Client: The target is an HTH arsR-type domain-containing protein from unclassified Spirochaetota: MVQNKLAKVEEGAALLKALSHPVRLLILKTLMKEKCNVTNLEKISGLSQSGVSQHLRILRLSGIIEAQRDGKEICYKIINPMSVKVIEVLCSGSN

The starting nanobody, numbered sequentially along its chain, is: QVQLQESGGGLVQAGGSLRLSCAVSGSTSDIFAMDWYRQAPGKQRELVASLYTNGGTNYADSVKGRFTITRDNAKNTVYLQMNSLKPEDTAVYYCHARAWPDDGSFGTDHYWGQGTQVTVSS

Folding the sequences together gives this model.
């Protein structure tokens, strides 16, 4: 029982660590409305393709997003529902 | 700006079905979620269902298995299929959109329809 509680806290900490970067937060916000490609994320983030790809790799290896080929493009999908809840909490204020 | 227009409400007997529609127009590119809310007389407005633009869904426990939220992208219309209706489902149902702000700030823009009455008789 203690080990299960510690494992859940460790999962939460790992999620927060993976999300702890402006570019990765921006990627998740974008993926909540669409599932597509690195070029759009380059424009939004101001990073090179390799810079965006590094952040996508972190999110993918952390189990937050999944890559899927859609024709000639690679598209990404959020697969961790808690990450969506974190974004919503961070963005709950009105402009 | 986003405009939302509900339709499909009405009077139905318990056990029956209705499908609500919400036509979505205006500047829709930043919408990340569409929601249905309801407000029964004397009660607070409550979330019924959510559909994220990426396909994810969420439902209130009181409607799970009976209600289904869907979207027709060609028509820019969101639906709430309501089956096995009960008198406690009687409420004004509101379409709601959540969008990321145009200026890139942290925050959420909220848009509401005018509501459509659903009345479920015994």
């Amino acid at each position: 029982m203690v080990q299960n509680k510690l494992a859940k806290v460790e999962e939460g900490a790992a999620l927060l660590k993976a999300l702890s970067h402006p570019v990765r937060l921006l990627i998740l916000k974008t993926l909540m409305k669409e599932k597509c490609n690195v070029t759009n994320l380059e424009k939004i983030s101001g990073l090179s393709q390799s810079g965006v790809s590094q952040h996508l790799r972190i999110l993918r290896l952390s189990g937050i997003i999944e890559a899927q080929r859609d024709g000639k493009e690679i598209c990404y999908k959020i697969i961790n529902p808690m990450s969506v809840k974190v974004i919503e909490v961070l963005c709950s204020g009105s402009n | 700006q986003v405009q939302l227009q509900e339709s499909g409400g009405g009077l139905v007997q318990a056990g029956g079905s209705l499908r609500l529609s919400c036509a979505v127009s205006g500047s829709t590119s930043d919408i990340f979620a569409m929601d249905w809310y309801r407000q029964a007389p004397g009660k607070q407005r409550e979330l019924v269902a959510s559909l994220y633009t990426n396909g994810g869904t969420n439902y209130a426990d009181s409607v799970k298995g009976r209600f289904t939220i869907t979207r027709d992208n060609a028509k820019n219309t969101v639906y709430l299929q309501m089956n096995s209706l009960k008198p406690e489902d009687t409420a004004v149902y509101y379409c709601h959109a959540r969008a990321w702000p145009d200026d890139g700030s942290f925050g959420t823009d909220h848009y509401w329809g005018q509501g459509t009455q659903v009345t479920v008789s015994s």

Consultant: All the structures and binding outcomes here are computed predictions, not laboratory measurements.

Client: If the binder takes tryptophan 100 to phenylalanine and glycine 107 to arginine, is the complex more or less stable?

Consultant: Far more stable, by prediction, so this becomes the template for further mutations. In CDR3, Phe100 loses tryptophan's hydrogen bond to the target's Lys29 backbone, but still packs against Lys29, Met32, Ile87 and Cys91, and adds Lys33. The binder's Phe106 gains target Leu25 and Lys29, while Arg107 only grazes the surface. Neither mutation can be credited separately.

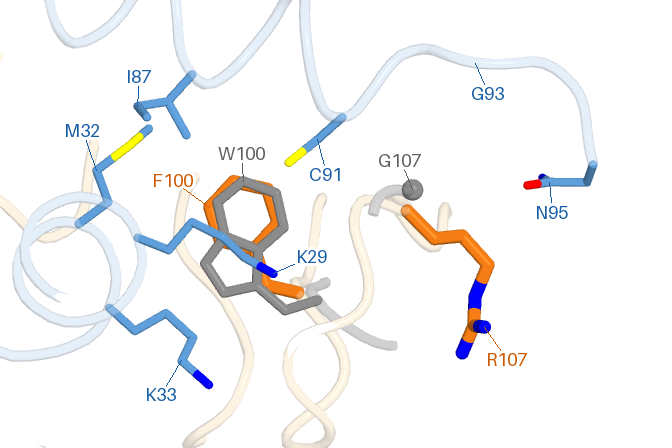
Tryptophan 100 to phenylalanine and glycine 107 to arginine near target Met32 and Cys91, with old side chains gray, new ones orange and target residues blue. In every panel, a dashed line is a polar contact in that particular model; some don't hold up in repeat predictions, and the text doesn't count them.

Client: With phenylalanine 32 to leucine and threonine 53 to valine, does the design bind more tightly than the template?

Consultant: No, far less tightly, the predictions say. In the template, CDR1's Phe32 rests against target Met32 and Lys33, and CDR2's Thr53 against Lys33. The variant has no reliable placement, so the cause is unclear.

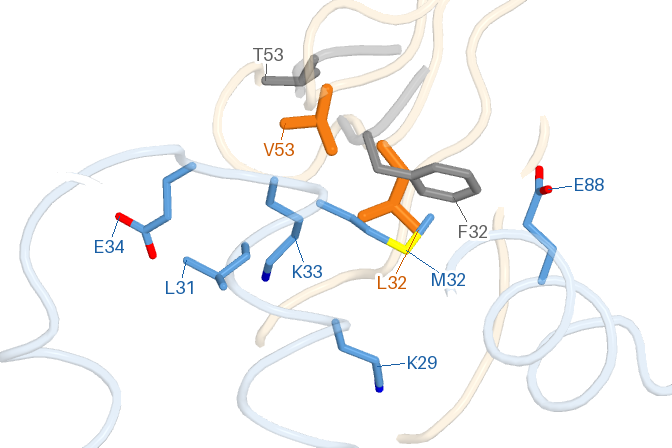
Phenylalanine 32 to leucine and threonine 53 to valine, overlaid on the template's pose near target Met32 and Lys33.

Client: What are serine 29 to asparagine and phenylalanine 32 to glutamine likely to do to binding?

Consultant: They're expected to diminish it greatly. The binder's Ser29 only brushes target Lys33, so losing Phe32's packing is the likelier cause, though no dependable pose shows it.

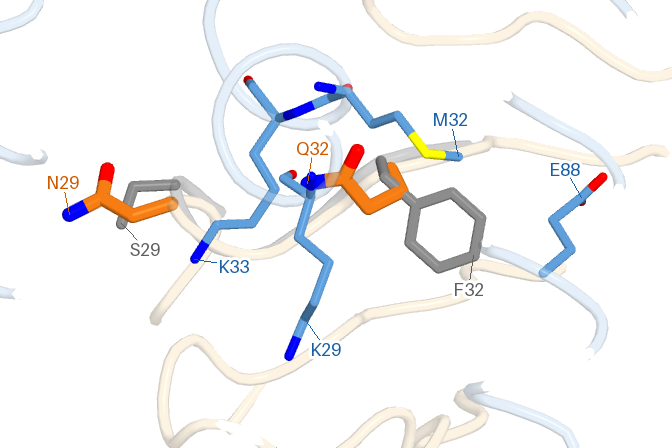
Serine 29 to asparagine and phenylalanine 32 to glutamine, overlaid on the template's pose near target Met32 and Lys33.

Client: Tell me plainly whether aspartate 102 to asparagine with serine 105 to leucine helps or harms.

Consultant: It harms predicted binding. The binder's Asp102 forms a salt bridge with target Lys33, which neutral asparagine hardly contacts. Leu105 keeps serine's backbone hydrogen bond to target Lys29, so I suspect the lost charge.

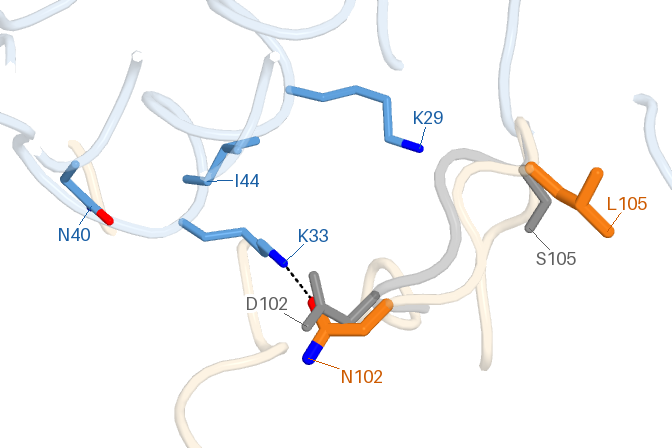
Aspartate 102 to asparagine and serine 105 to leucine near target Lys29 and Lys33.

Client: Would glycine 55 to serine make the complex more or less stable?

Consultant: More stable, as modelled, and this becomes the template. Glycine has no steady contact, whereas serine lightly touches target Lys77, Ile78 and Val84. Its neighbour Asn54 gains a hydrogen bond to the target's Leu31 backbone and packing against Met32 and Lys35. Serine, being less flexible, may steady CDR2.

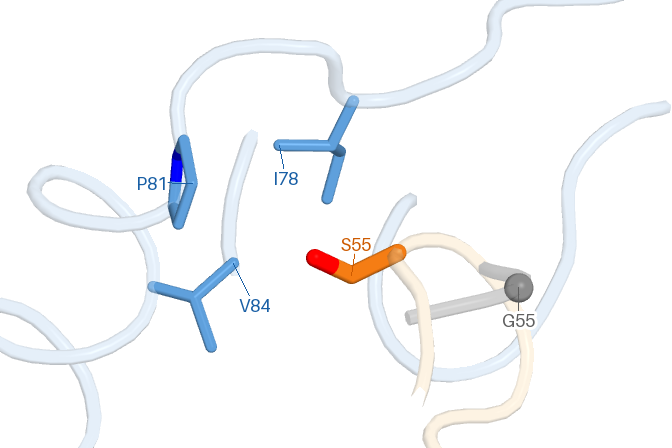
Glycine 55 to serine near target Ile78 and Val84, with the old binder overlaid on the new pose.

Client: Does glycine 104 to lysine with arginine 107 to tyrosine give tighter binding?

Consultant: No, predicted binding is weaker. Both positions only skim the target, before and after. Despite new backbone bonds to target Lys29, the binder's Thr108 loses its backbone-to-backbone bond with Cys91, and Phe32 leaves target Glu88. Those losses may outweigh the gains.

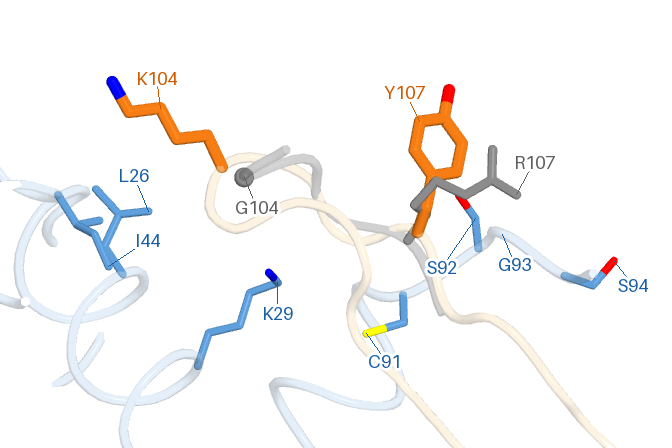
Glycine 104 to lysine and arginine 107 to tyrosine near target Lys29 and Cys91.

Client: What should phenylalanine 32 to isoleucine and phenylalanine 106 to isoleucine do to binding?

Consultant: Diminish it sharply, by prediction. Ile32 keeps target Met32 and Lys33 but loses Glu88. Phe106 spans target Leu25, Leu26, Lys29, Leu90 and Cys91, whereas Ile106 reaches only Cys91. A smaller, branched side chain may fit poorly at either site.

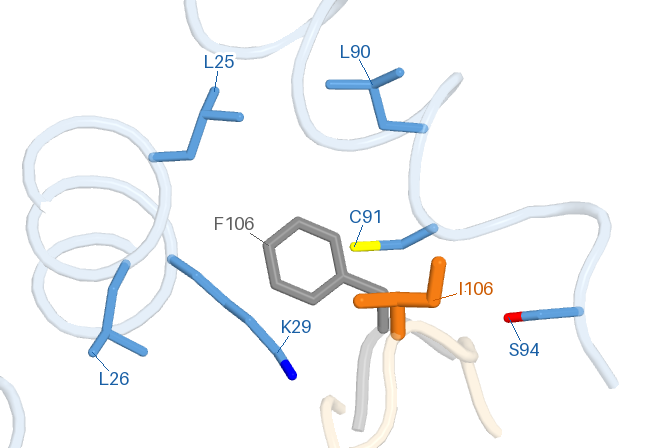
Phenylalanine 106 to isoleucine near target Leu25, Leu26 and Cys91.

Client: Does threonine 53 to serine with threonine 108 to leucine help or harm?

Consultant: It harms modelled binding badly. The template's Thr53 lightly touches target Met32, Lys33 and Lys35, while Thr108 hydrogen-bonds to the target's Cys91 backbone. Leucine lacks threonine's hydroxyl, which may matter, but the variant's placement is too uncertain to tell.

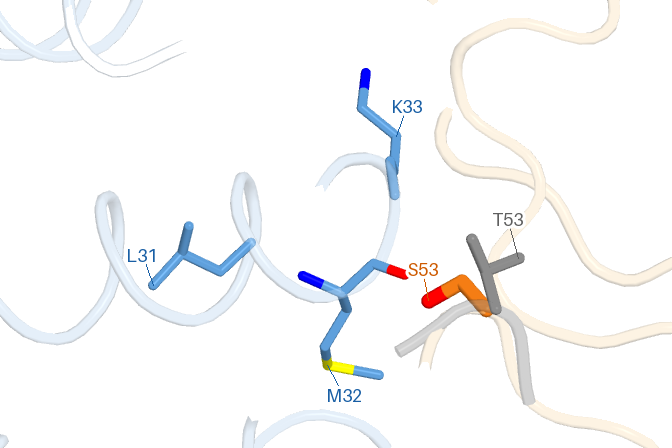
Threonine 53 to serine, overlaid on the template's pose near target Met32 and Lys33.

Client: With isoleucine 31 to tyrosine and threonine 53 to arginine, is the complex more or less stable?

Consultant: Much less stable, as computed. Position 31 grazes target Lys33 either way. Arg53 gains packing and a hydrogen bond to that lysine's backbone, while the binder's Phe100 loses target Ile87. These contacts don't explain so large a drop.

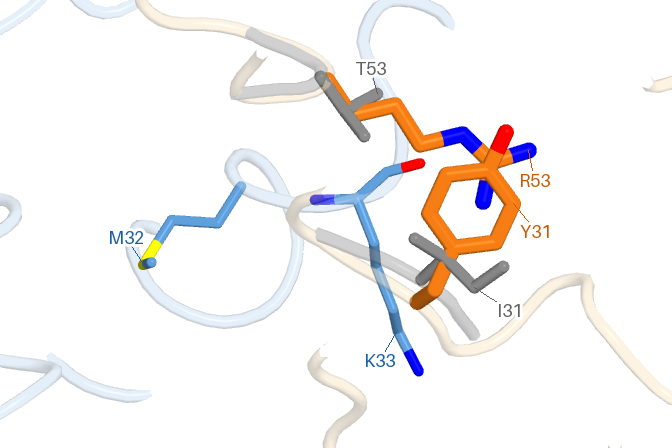
Isoleucine 31 to tyrosine and threonine 53 to arginine near target Met32 and Lys33.

Client: Does the phenylalanine 106 to leucine design bind more tightly than the template?

Consultant: No, about as tightly, by prediction, so the template stays. Of the ring's broad patch, leucine keeps only target Cys91, which suggests that much of that packing is dispensable.

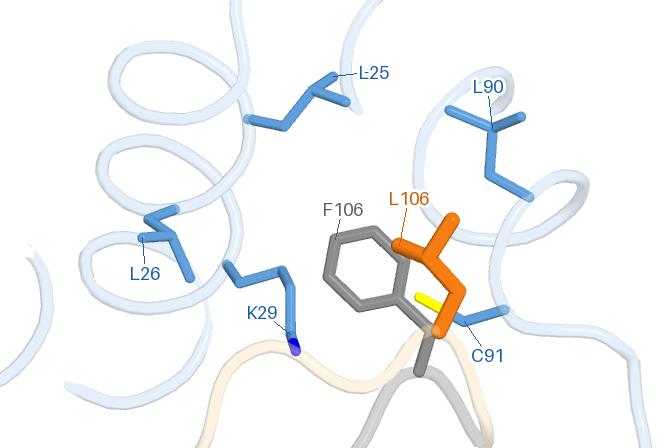
Phenylalanine 106 to leucine near target Leu26, Leu90 and Cys91.

Client: What are phenylalanine 100 to valine and arginine 107 to phenylalanine likely to do?

Consultant: Greatly diminish predicted binding. No trustworthy pose emerges, but valine may be too short to cover target Met32, Ile87 and Cys91 as Phe100 does. Losing Arg107 could also contribute, despite its faint contacts.

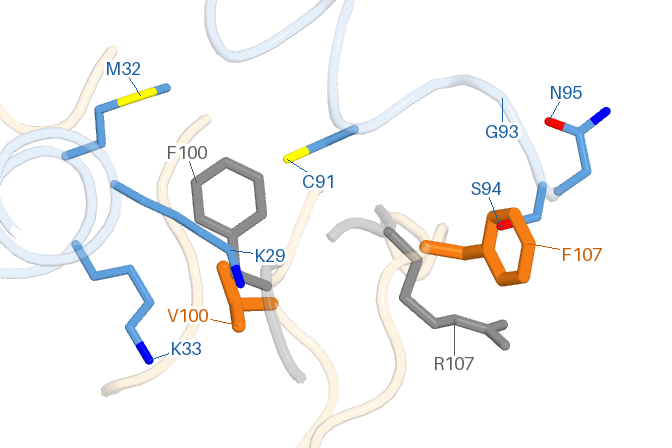
Phenylalanine 100 to valine and arginine 107 to phenylalanine, overlaid on the template's pose near target Met32 and Cys91.

Client: Plainly, does serine 55 to glycine with threonine 108 to tyrosine help or harm?

Consultant: It harms computed binding severely. With glycine back, the binder's Asn54 loses the contacts it gains beside serine. Tyr108 lies against target Cys91 and Ser92, but without threonine's hydrogen bonds. Both losses plausibly count.

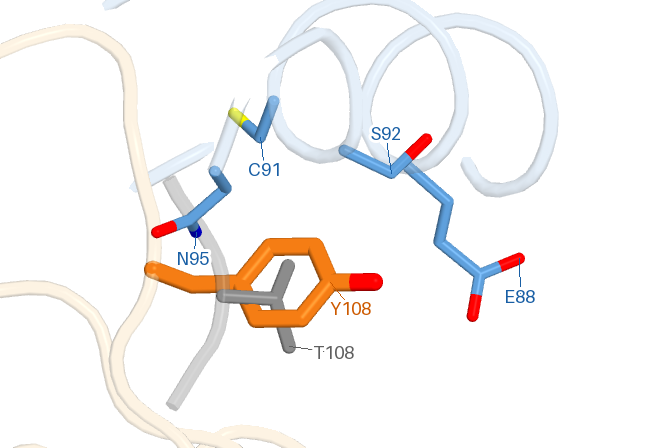
Threonine 108 to tyrosine near target Cys91 and Ser92.

Client: If phenylalanine 32 to glutamate goes in, is the complex more or less stable?

Consultant: Far less stable in the predictions, and here position 32 alone is responsible. The pose is unresolved, but glutamate probably replaces the ring's packing on target Met32 poorly, and may repel target Glu88.

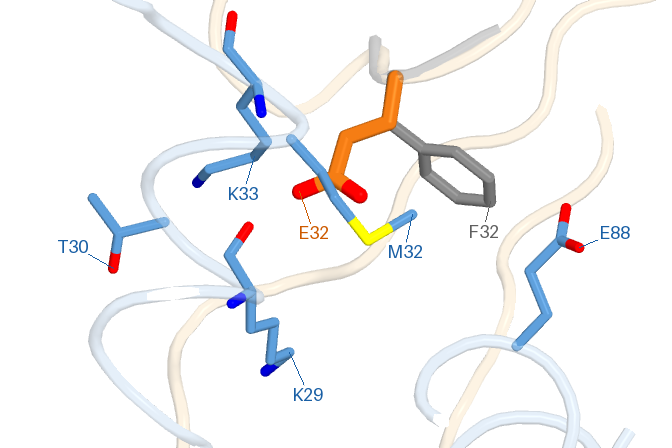
Phenylalanine 32 to glutamate, overlaid on the template's pose near target Met32 and Glu88.

Client: Does aspartate 30 to tyrosine with phenylalanine 106 to tyrosine tighten binding?

Consultant: No, it's predicted to be far weaker. Tyr30 cannot keep aspartate's salt bridge to target Lys33, and Tyr106 would bring a hydroxyl to a largely hydrophobic patch. Without a credible pose, both explanations are inferences.

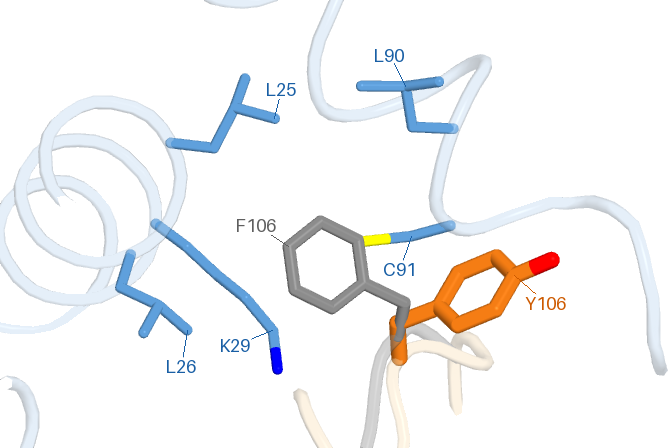
Phenylalanine 106 to tyrosine, overlaid on the template's pose near target Leu25, Leu26 and Leu90.

Client: What's asparagine 54 to isoleucine with glycine 104 to tyrosine likely to do?

Consultant: Next to nothing to predicted binding, so the template stays. Where glycine just brushes target Lys29, Tyr104 packs against Pro22, Leu26 and Ser45, and bonds to Ser45's backbone. Ile54 forfeits asparagine's hydrogen bonds to target Leu31, Tyr76 and Ile78. Gain and loss may cancel.

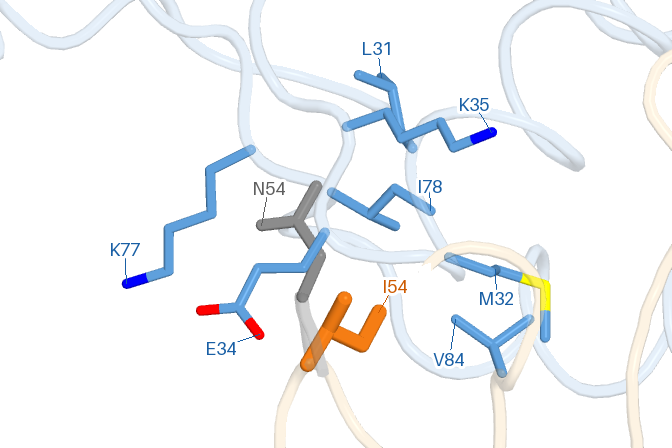
Asparagine 54 to isoleucine near target Leu31, Met32 and Ile78.

Client: Does glycine 104 to tryptophan with phenylalanine 106 to leucine help or harm?

Consultant: It helps predicted binding, and this becomes the template. Trp104 reaches target Pro22 and Leu26 and hydrogen-bonds to Ile44's backbone, while Leu106 retains target Leu90 and Cys91. Since Leu106 alone changes little, the gain probably comes from tryptophan covering hydrophobic surface that glycine cannot.

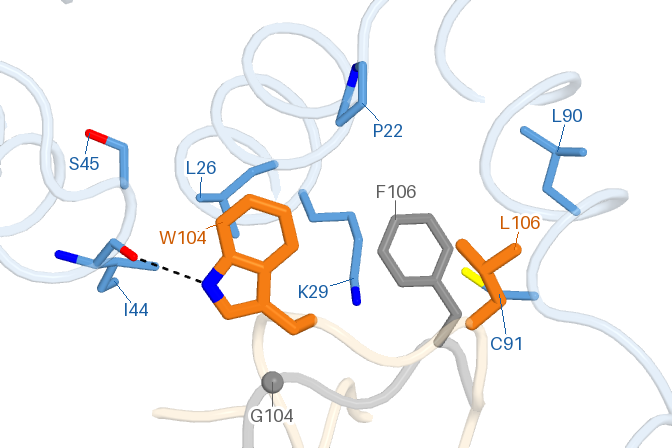
Glycine 104 to tryptophan and phenylalanine 106 to leucine near target Pro22, Leu26, Ile44 and Cys91.

Client: Which design is best overall?

Consultant: That one, predicted to bind far better than the start. It carries Ser55, Phe100, Trp104, Leu106 and Arg107: QVQLQESGGGLVQAGGSLRLSCAVSGSTSDIFAMDWYRQAPGKQRELVASLYTNSGTNYADSVKGRFTITRDNAKNTVYLQMNSLKPEDTAVYYCHARAFPDDWSLRTDHYWGQGTQVTVSS

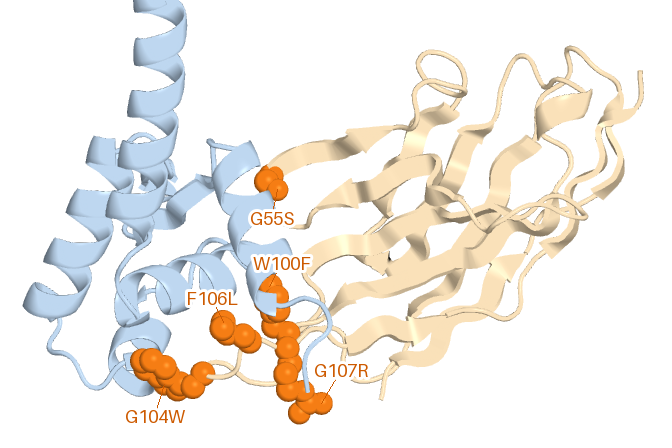
The whole final complex, with the target pale blue, the binder pale orange and mutated side chains as orange spheres.

Client: So what does this target want from a binder?

Consultant: The predictions favor phenylalanines at binder positions 32 and 100 around target Met32, and tryptophan at 104 against target Pro22 and Leu26. At 106, leucine suffices.

They also favor polar anchors: aspartates near target Lys33, binder Tyr52 and Arg98 facing Glu88 (though neither is varied), and binder Asn54 and Thr108 bonding to the target's backbone, with Ser55 apparently supporting Asn54.

They disfavor glutamate at 32, and every paired replacement of Phe32 fares badly too. Less certainly, because the mutations come in pairs, they argue against shrinking Phe100, removing Asp30 or Asp102, and replacing Thr53 or Thr108.